The target is a DUF7417 domain-containing protein from the DPANN group.

Target sequence: MKVRAMKFYKELNLYLATAYAEGFCEGESGTEEEQICAWQWLIDTGTCWQLQGFFGRTAQSLIEQEICGKAKKGFPRK

Starting nanobody, numbered sequentially along the chain: EVQLVESGGGVVQPGGSLRLSCVASRIDVSRYIMAWYRQTPGNQRDWLATIFVDGSTDYADSVKGRFTVSRDNAKNTVYLQMNSLRPEDTALYYCRDILRNYWGQGTLVTVSS

Predicted starting complex, target first:
């Protein structure tokens, strides 16, 4: 999946990525591609492991299913 | 188009039980991560439980041990079994296909004496 190359990925921050992952606010209309992109951003930054409950277990499942990749060198940490 | 329809809500006394159903159309619930949320007026939706593709589950601390998520692939339905209900469980309950971001319309659960 090439979601890291999307303009959307470059525009993400903690607020937007969590809003899309949870499906709230700006994330209420998120497409599947945007959802995967937001989850990949949370994985790449390590943020999914710092948030409680829902985020870490879901991120693990997405990596195990190869829907998302593990965090990759050269991609944003913040 | 994908539709998720929740049902099974109603009025129940504290300590009671309800089973909610989420019937899906045009998706196979066994192939997607499905979750339950609830919402009270003036608040954002709270995540409650997730059932993953492999059948494993995860729960919010507030409902762990009282709520059980499951699915019946033949009926294309996800369930939320709610036991030991408390007044604070009163809410509108939603199911969601997490990755494709589909939501149902919600089903109301009222726990009151």
């Amino acid at each position: 999946m090439k979601v890291r190359a999307m303009k959307f990925y470059k525009e993400l921050n903690l607020y937007l990525a969590t809003a899309y992952a949870e499906g709230f606010c700006e994330g209420e209309s998120g497409t599947e591609e945007e959802q995967i992109c937001a989850w990949q951003w949370l994985i790449d930054t390590g943020t999914c492991w710092q948030l409680q409950g829902f985020f870490g277990r879901t991120a693990q499942s997405l990596i195990e299913q190869e829907i998302c990749g593990k965090a990759k060198k050269g991609f944003p940490r913040k | 188009e994908v539709q998720l329809v929740e049902s099974g809500g109603g009025v129940v006394q504290p300590g009671g039980s309800l089973r909610l159903s989420c019937v899906a159309s045009r998706i196979d619930v066994s192939r997607y991560i499905m979750a339950w949320y609830r919402q009270t007026p003036g608040n954002q939706r709270d995540w409650l439980a997730t059932i993953f593709v492999d059948g494993s589950t995860d729960y919010a601390d507030s409902v762990k041990g009282r709520f059980t998520v499951s699915r019946d692939n033949a009926k294309n339905t996800v369930y939320l079994q709610m036991n030991s209900l408390r007044p604070e469980d009163t809410a509108l309950y939603y199911c969601r296909d997490i990755l494709r971001n589909y939501w149902g319309q919600g089903t109301l659960v009222t726990v009151s004496s």

All structures and outcomes here were predicted by computer, and none was measured in an assay.

## Round 1: I33H

The binder's I33, in CDR1, only grazed target S61, L62 and Q65. With I33H, predicted affinity fell. The histidine hydrogen-bonded to S61 and Q65, so the contacts alone did not explain the drop.

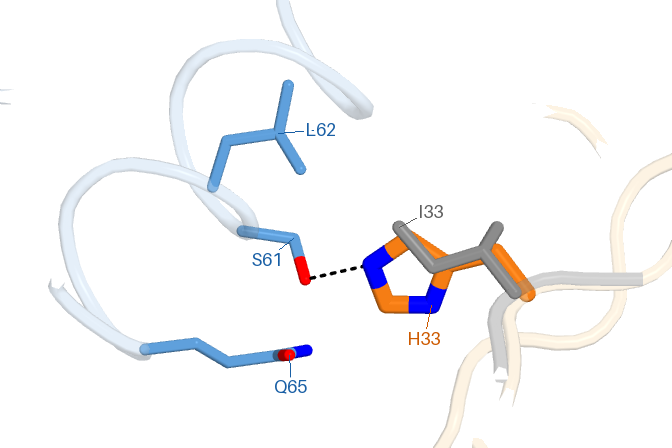
I33H near target S61, L62 and Q65, with the old side chain gray, the new one orange and target residues blue. Throughout, dashed lines are the polar contacts of just the one model drawn; some don't hold up in repeat predictions, and the text doesn't count them.

## Round 2: I98N

In CDR3, I98 packed against target F54, and its backbone hydrogen-bonded to target Q35. I98N was predicted to be severely damaging. No reliable binding pose emerged, plausibly because a polar amide is a poor partner for an aromatic ring.

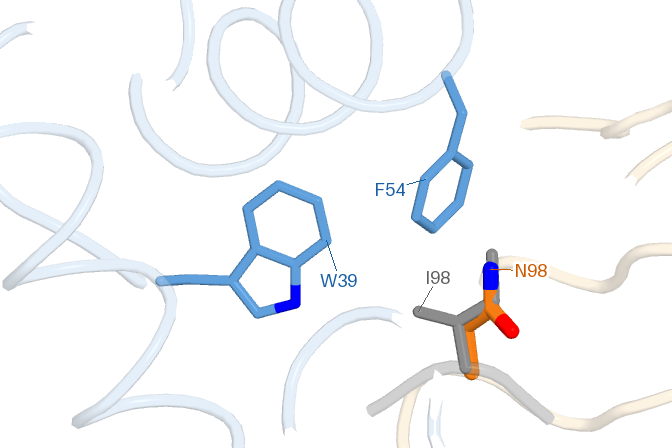
I98N laid onto the earlier pose, with target W39 and F54.

## Round 3: T50L

CDR2 residue T50 made marginal contact with target F54. The T50L variant was expected to be a weaker binder. Leucine did pack against F54, but its extra bulk may have crowded a ring already contacted by binder W47 and I98.

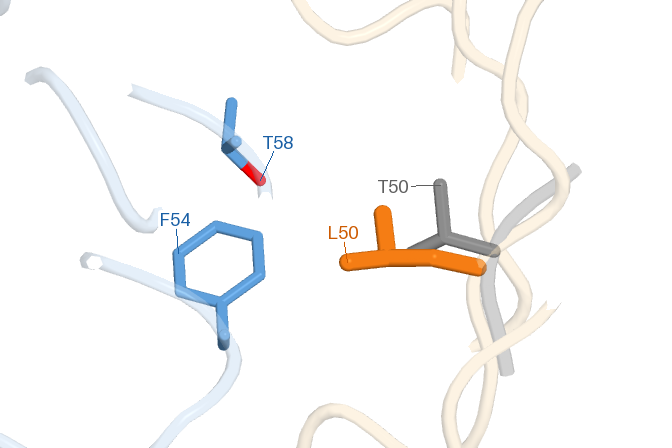
T50L beside target F54 and T58.

## Round 4: N101Q

N101, in CDR3, hydrogen-bonded to the backbone of target loop residues G27, E28 and G30 and rested against Q35. N101Q was predicted to destabilize the complex greatly. The variant could not be placed with confidence. Glutamine keeps the amide but adds a methylene, which probably moved it out of register with the loop.

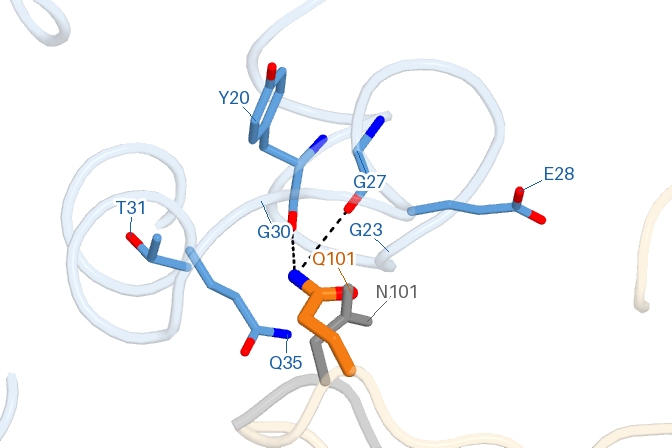
N101Q with target G27, E28, G30 and Q35.

## Round 5: V53P/L99I

V53 in CDR2 lay against target Q65, and L99 in CDR3 against target L62 and I67. Together, V53P/L99I were predicted to be beneficial, and this became the baseline. P53 kept the Q65 contact, while I99 packed against target I36, W39 and L62. Binder D54 also came near the like-charged target E64. A stiffer CDR2 or a better hydrophobic fit at 99 could account for the gain, but neither mutation was tested alone.

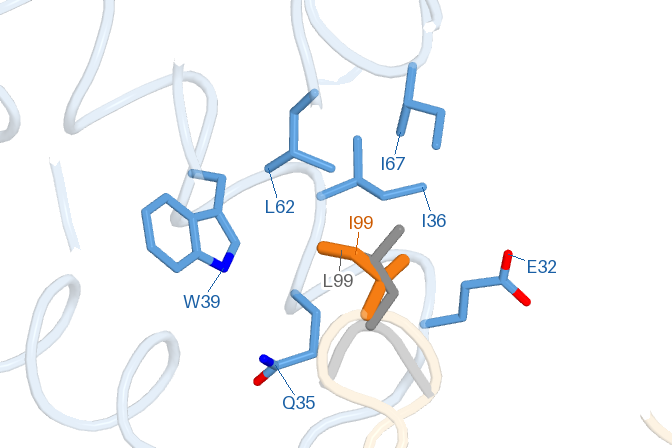
L99I among target I36, W39, L62 and I67.

## Round 6: D54G/N101D

Binder D54 sat near target E64, and N101 bonded to the target's loop backbone. Predicted affinity fell sharply with D54G/N101D. There was no trustworthy pose to inspect. Aspartate cannot donate hydrogen bonds as asparagine does, and glycine could have loosened CDR2, so either may have contributed.

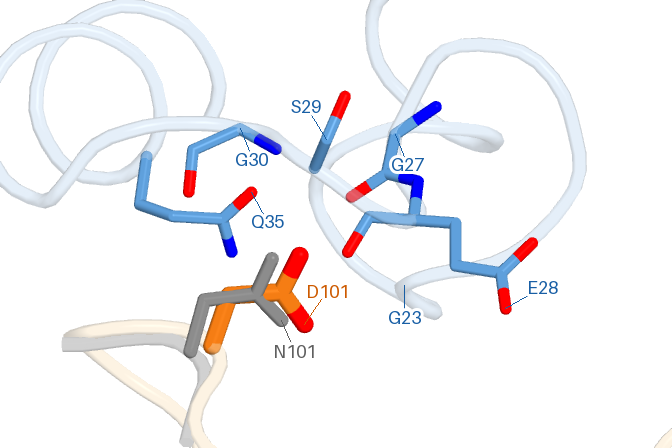
N101D laid onto the earlier pose, with target G27, E28, G30 and Q35.

## Round 7: I33H

In the current baseline, binder I33 packed against target L62. Here I33H was predicted to be neutral and was not kept. Histidine retained L62 and added a hydrogen bond to target S61, while binder I99 lost contact with target W39. The gain and loss may have cancelled.

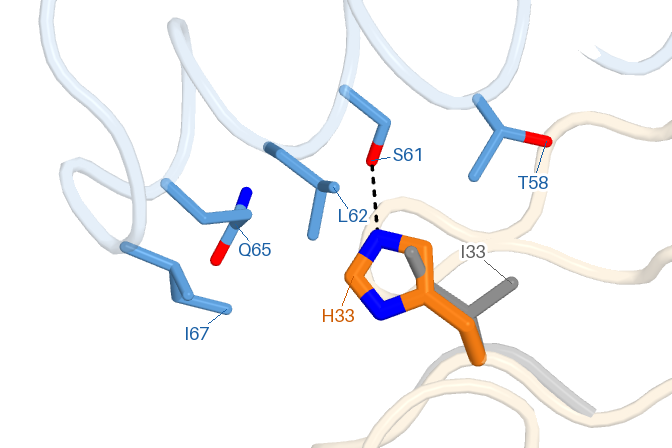
I33H near target S61, L62 and Q65.

## Round 8: R96G/N101L

Both CDR3 residues hydrogen-bonded to the target backbone, R96 at A21 and E22, and N101 at G27, E28 and G30. R96G/N101L was predicted to be highly deleterious. No convincing pose was found. Neither replacement can make side-chain hydrogen bonds, a likely cause, though their effects could not be separated.

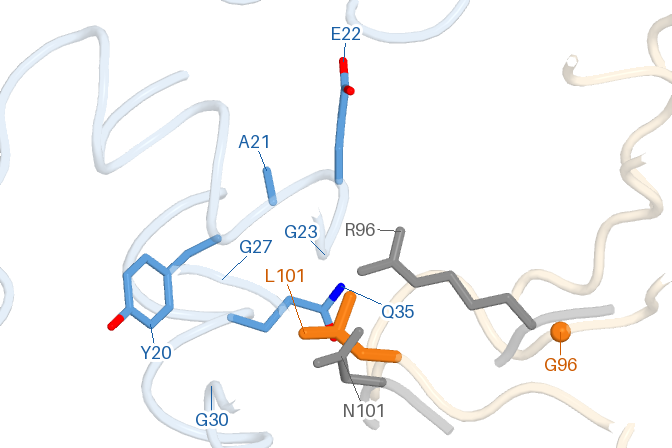
R96G/N101L with target A21, E22, G27 and G30.

## Round 9: F52M

The ring of F52, in CDR2, lay across R57, T58 and S61 on a target helix. F52M was expected to give a much weaker binder. Methionine kept only R57. Binder Y37 gained a hydrogen bond to the target E22 backbone and binder D58 a salt bridge to R57, but these apparently could not replace the ring's broad, flat contact.

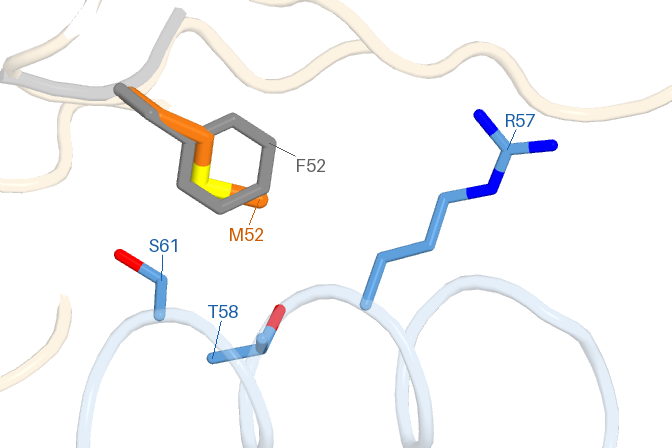
F52M against target R57, T58 and S61.

## Round 10: N101T

The baseline's N101 held the target loop at G27, E28 and G30. A steep fall in predicted affinity followed N101T. The pose became uncertain. Threonine is polar, but its short, branched side chain presumably could not reproduce the amide's bonds.

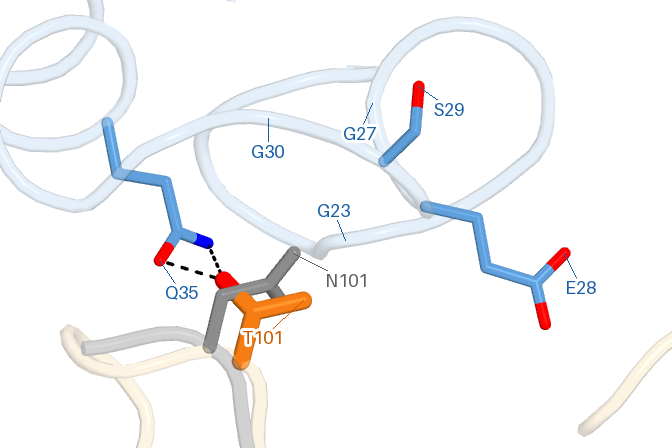
N101T with target G27, E28, G30 and Q35.

## Round 11: F52L/I98F

Binder F52 covered target R57, T58 and S61, while I98 touched target F54 and made a backbone bond to Q35. F52L/I98F was predicted to be strongly destabilizing. No dependable pose resulted. Both positions stayed hydrophobic, suggesting that shape mattered at one or both.

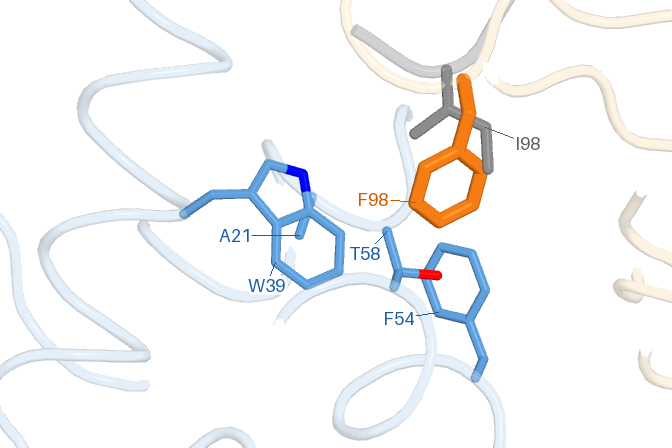
I98F laid onto the earlier pose, with target A21, W39, F54 and T58.

## Round 12: F52L/D54G

In CDR2, F52 rested on the target helix and D54 lay close to target E64. Predicted affinity dropped substantially for F52L/D54G. Leucine reached only S61, and glycine made no lasting contact. Binder I98 also lost its bond to target Q35, and I99 its contact with W39. Losing the ring fits round 9 as an explanation, although glycine may have added to the cost.

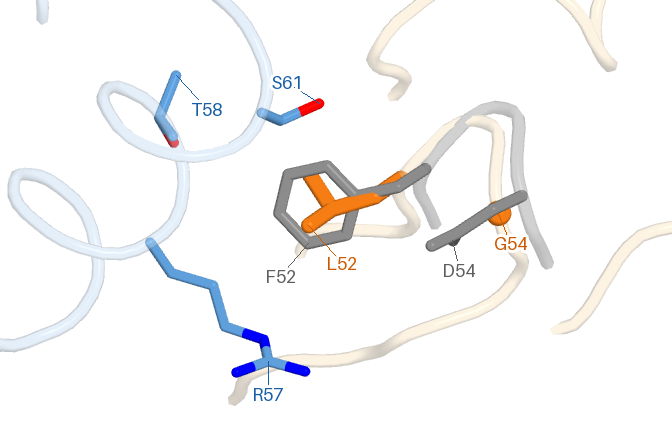
F52L/D54G with target R57, T58 and S61.

## Round 13: R31I

R31, in CDR1, just brushed target Q65. R31I was predicted to be tolerated, with essentially no change, and was not kept. Isoleucine made the same faint contact, suggesting that this peripheral position contributed little.

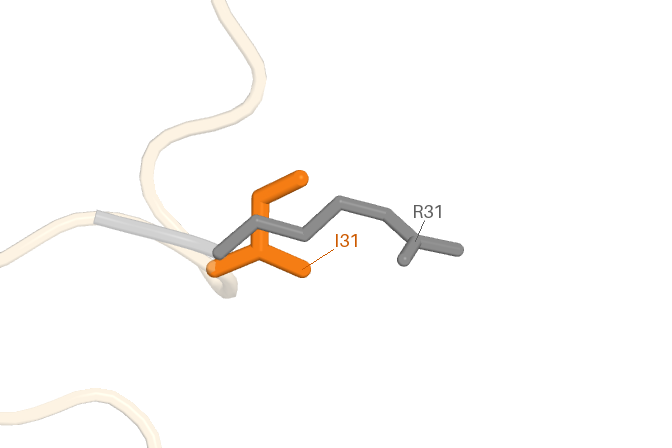
R31I, with no target residue close enough to draw.

## Round 14: Y32E

CDR1 residue Y32 had no persistent contact with the target. Predicted affinity rose with Y32E, which joined the baseline. The glutamate made no persistent contact either, and binder R100 stopped packing against the target's own E32. The contacts did not explain the gain, although an indirect effect on CDR1 shape or overall charge is possible.

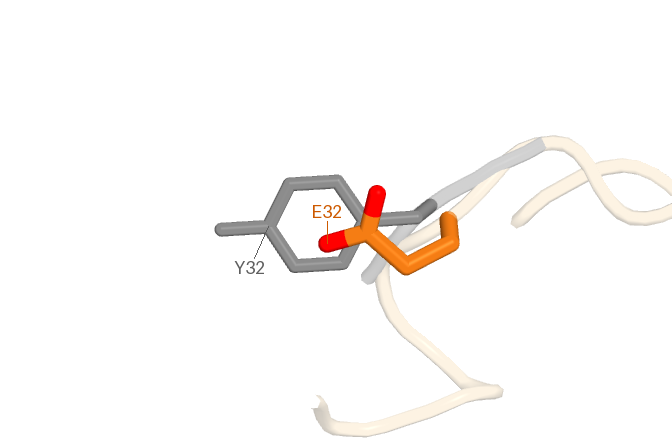
Y32E, with no target residue near enough to show.

## Round 15: D54L/D58S

Binder D54, still near target E64, now formed a salt bridge with target R57, and binder D58 packed against that arginine. D54L/D58S was predicted to be very damaging. Leucine lost steady contact, serine still touched R57, and binder I98 lost its bond to target Q35. Removing both negative charges beside the arginine probably outweighed any relief of repulsion from E64.

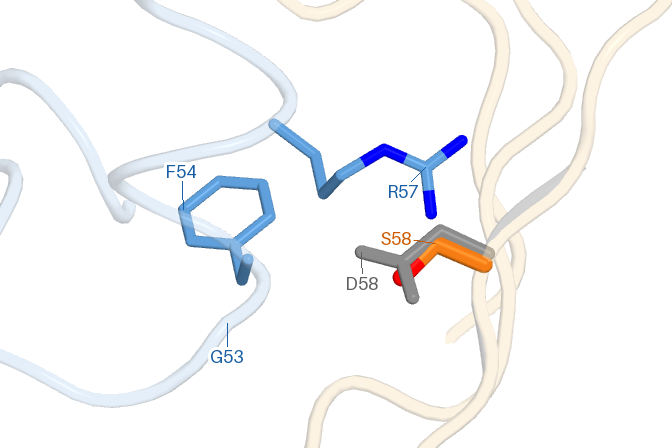
D58S near target G53, F54 and R57.

## Round 16: N101Q

Binder N101 still bonded to the backbone of target G27, E28 and G30. On this baseline too, N101Q was expected to make a far weaker binder. This time there was a pose to examine: glutamine bonded to G27 and Q35 but missed E28 and G30, supporting the idea that it was too long for the loop.

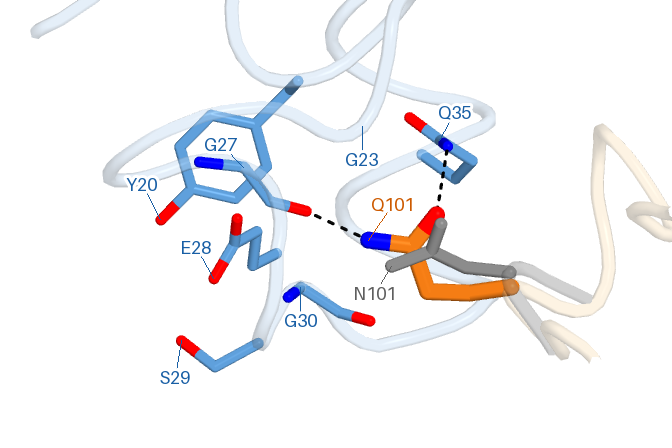
N101Q beside target G27, E28, G30 and Q35.

## Round 17: N101S

N101S put a smaller side chain in place of the binder amide that gripped the target loop. It was predicted to destabilize the complex severely. Serine still touched target Q35 but made none of the loop bonds, probably for lack of reach. Binder I98 lost its bond to Q35, and a new one from binder Y37 to the target E22 backbone did not compensate.

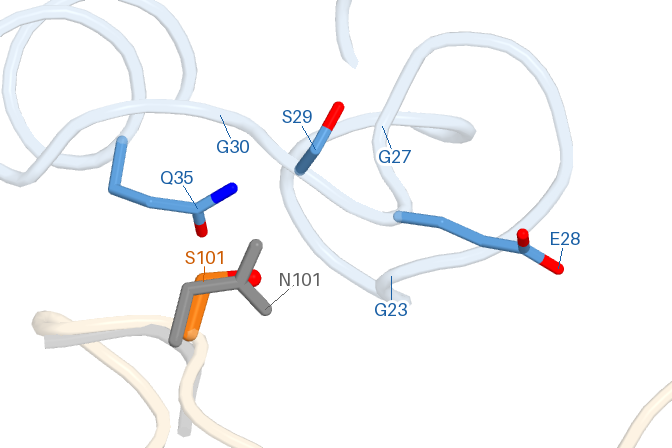
N101S with target G27, E28, G30 and Q35.

## Round 18: I33H

Binder I33 packed against target L62, now with Y32E next door. In this setting I33H was predicted to be advantageous, and it entered the baseline. Histidine kept L62 and hydrogen-bonded to target S61, although binder I98 lost its backbone bond to Q35. The histidine had made the same contacts in round 7, and the only sequence difference was Y32E. That neighbor may have helped position or polarize the ring, but the contacts did not show how.

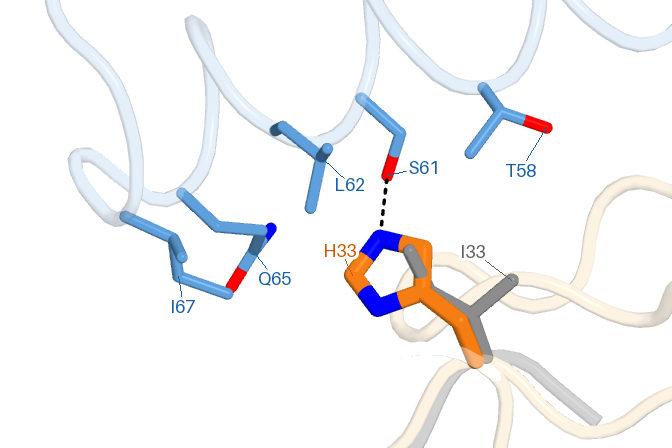
I33H with target T58, S61, L62 and Q65.

## Round 19: R96Q

Binder R96 hydrogen-bonded to the backbone of target A21 and E22, and also to Q35. R96Q was predicted to be deleterious. The shorter, uncharged glutamine only skimmed E22. Binder I98 regained its Q35 bond, but framework residues Q44 and W103 lost contact with target F24 and G23, respectively. Arginine's reach probably helped seat that side of the nanobody.

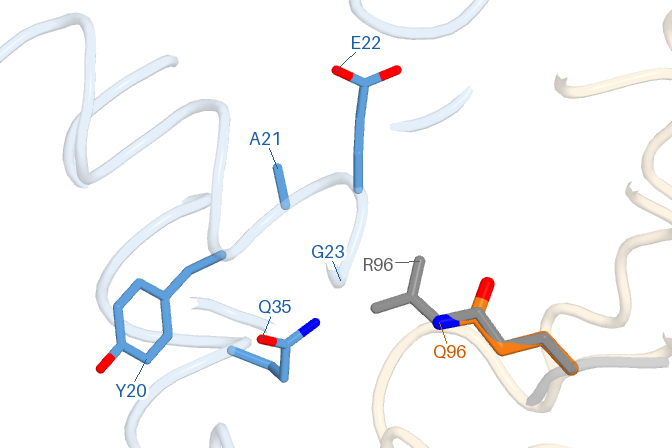
R96Q near target A21, E22, G23 and Q35.

## The final design

The best design came from round 18 and carried Y32E/I33H/V53P/L99I. It had a confidently modelled interface and was expected to be a much stronger binder than the starting nanobody.

Final sequence: EVQLVESGGGVVQPGGSLRLSCVASRIDVSREHMAWYRQTPGNQRDWLATIFPDGSTDYADSVKGRFTVSRDNAKNTVYLQMNSLRPEDTALYYCRDIIRNYWGQGTLVTVSS

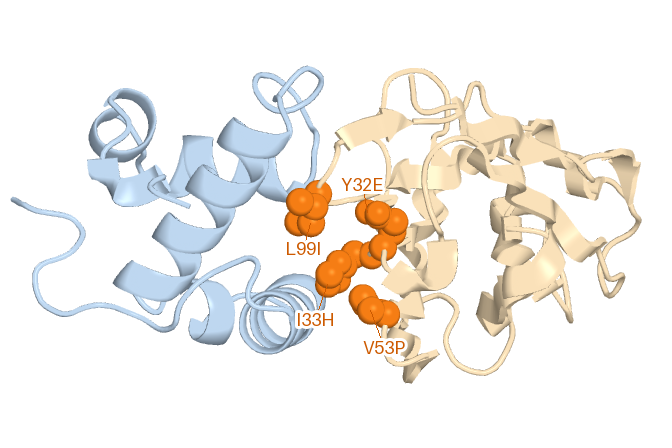
The final complex, with the target pale blue, the binder pale orange and the side chains that differ from the start as orange spheres.

## What the predictions favor

In CDR3, the predictions favored polar side chains sized to reach the target backbone. Binder N101 suited the loop at G27, E28 and G30, where glutamine, threonine and serine were each very costly. Binder R96 served a similar role at A21 and E22. Between them, the best design used binder I98 against target F54 and I99 against target I36 and L62.

Along the target helix from R57 to Q65, the predictions favored an aromatic ring at binder position 52 and acidic residues at 54 and 58 near R57, although those acids were never changed singly. P53 was favored together with I99. Histidine at 33 helped only once Y32E was present, and neither the benefit of that glutamate nor its influence was evident from direct contacts.

The changes to avoid were replacing binder N101 or F52, shortening R96, putting asparagine at 98, enlarging T50 to leucine and removing both CDR2 acids. An added contact did not by itself raise predicted affinity, and the same mutation could be harmful, neutral or helpful depending on the rest of the binder.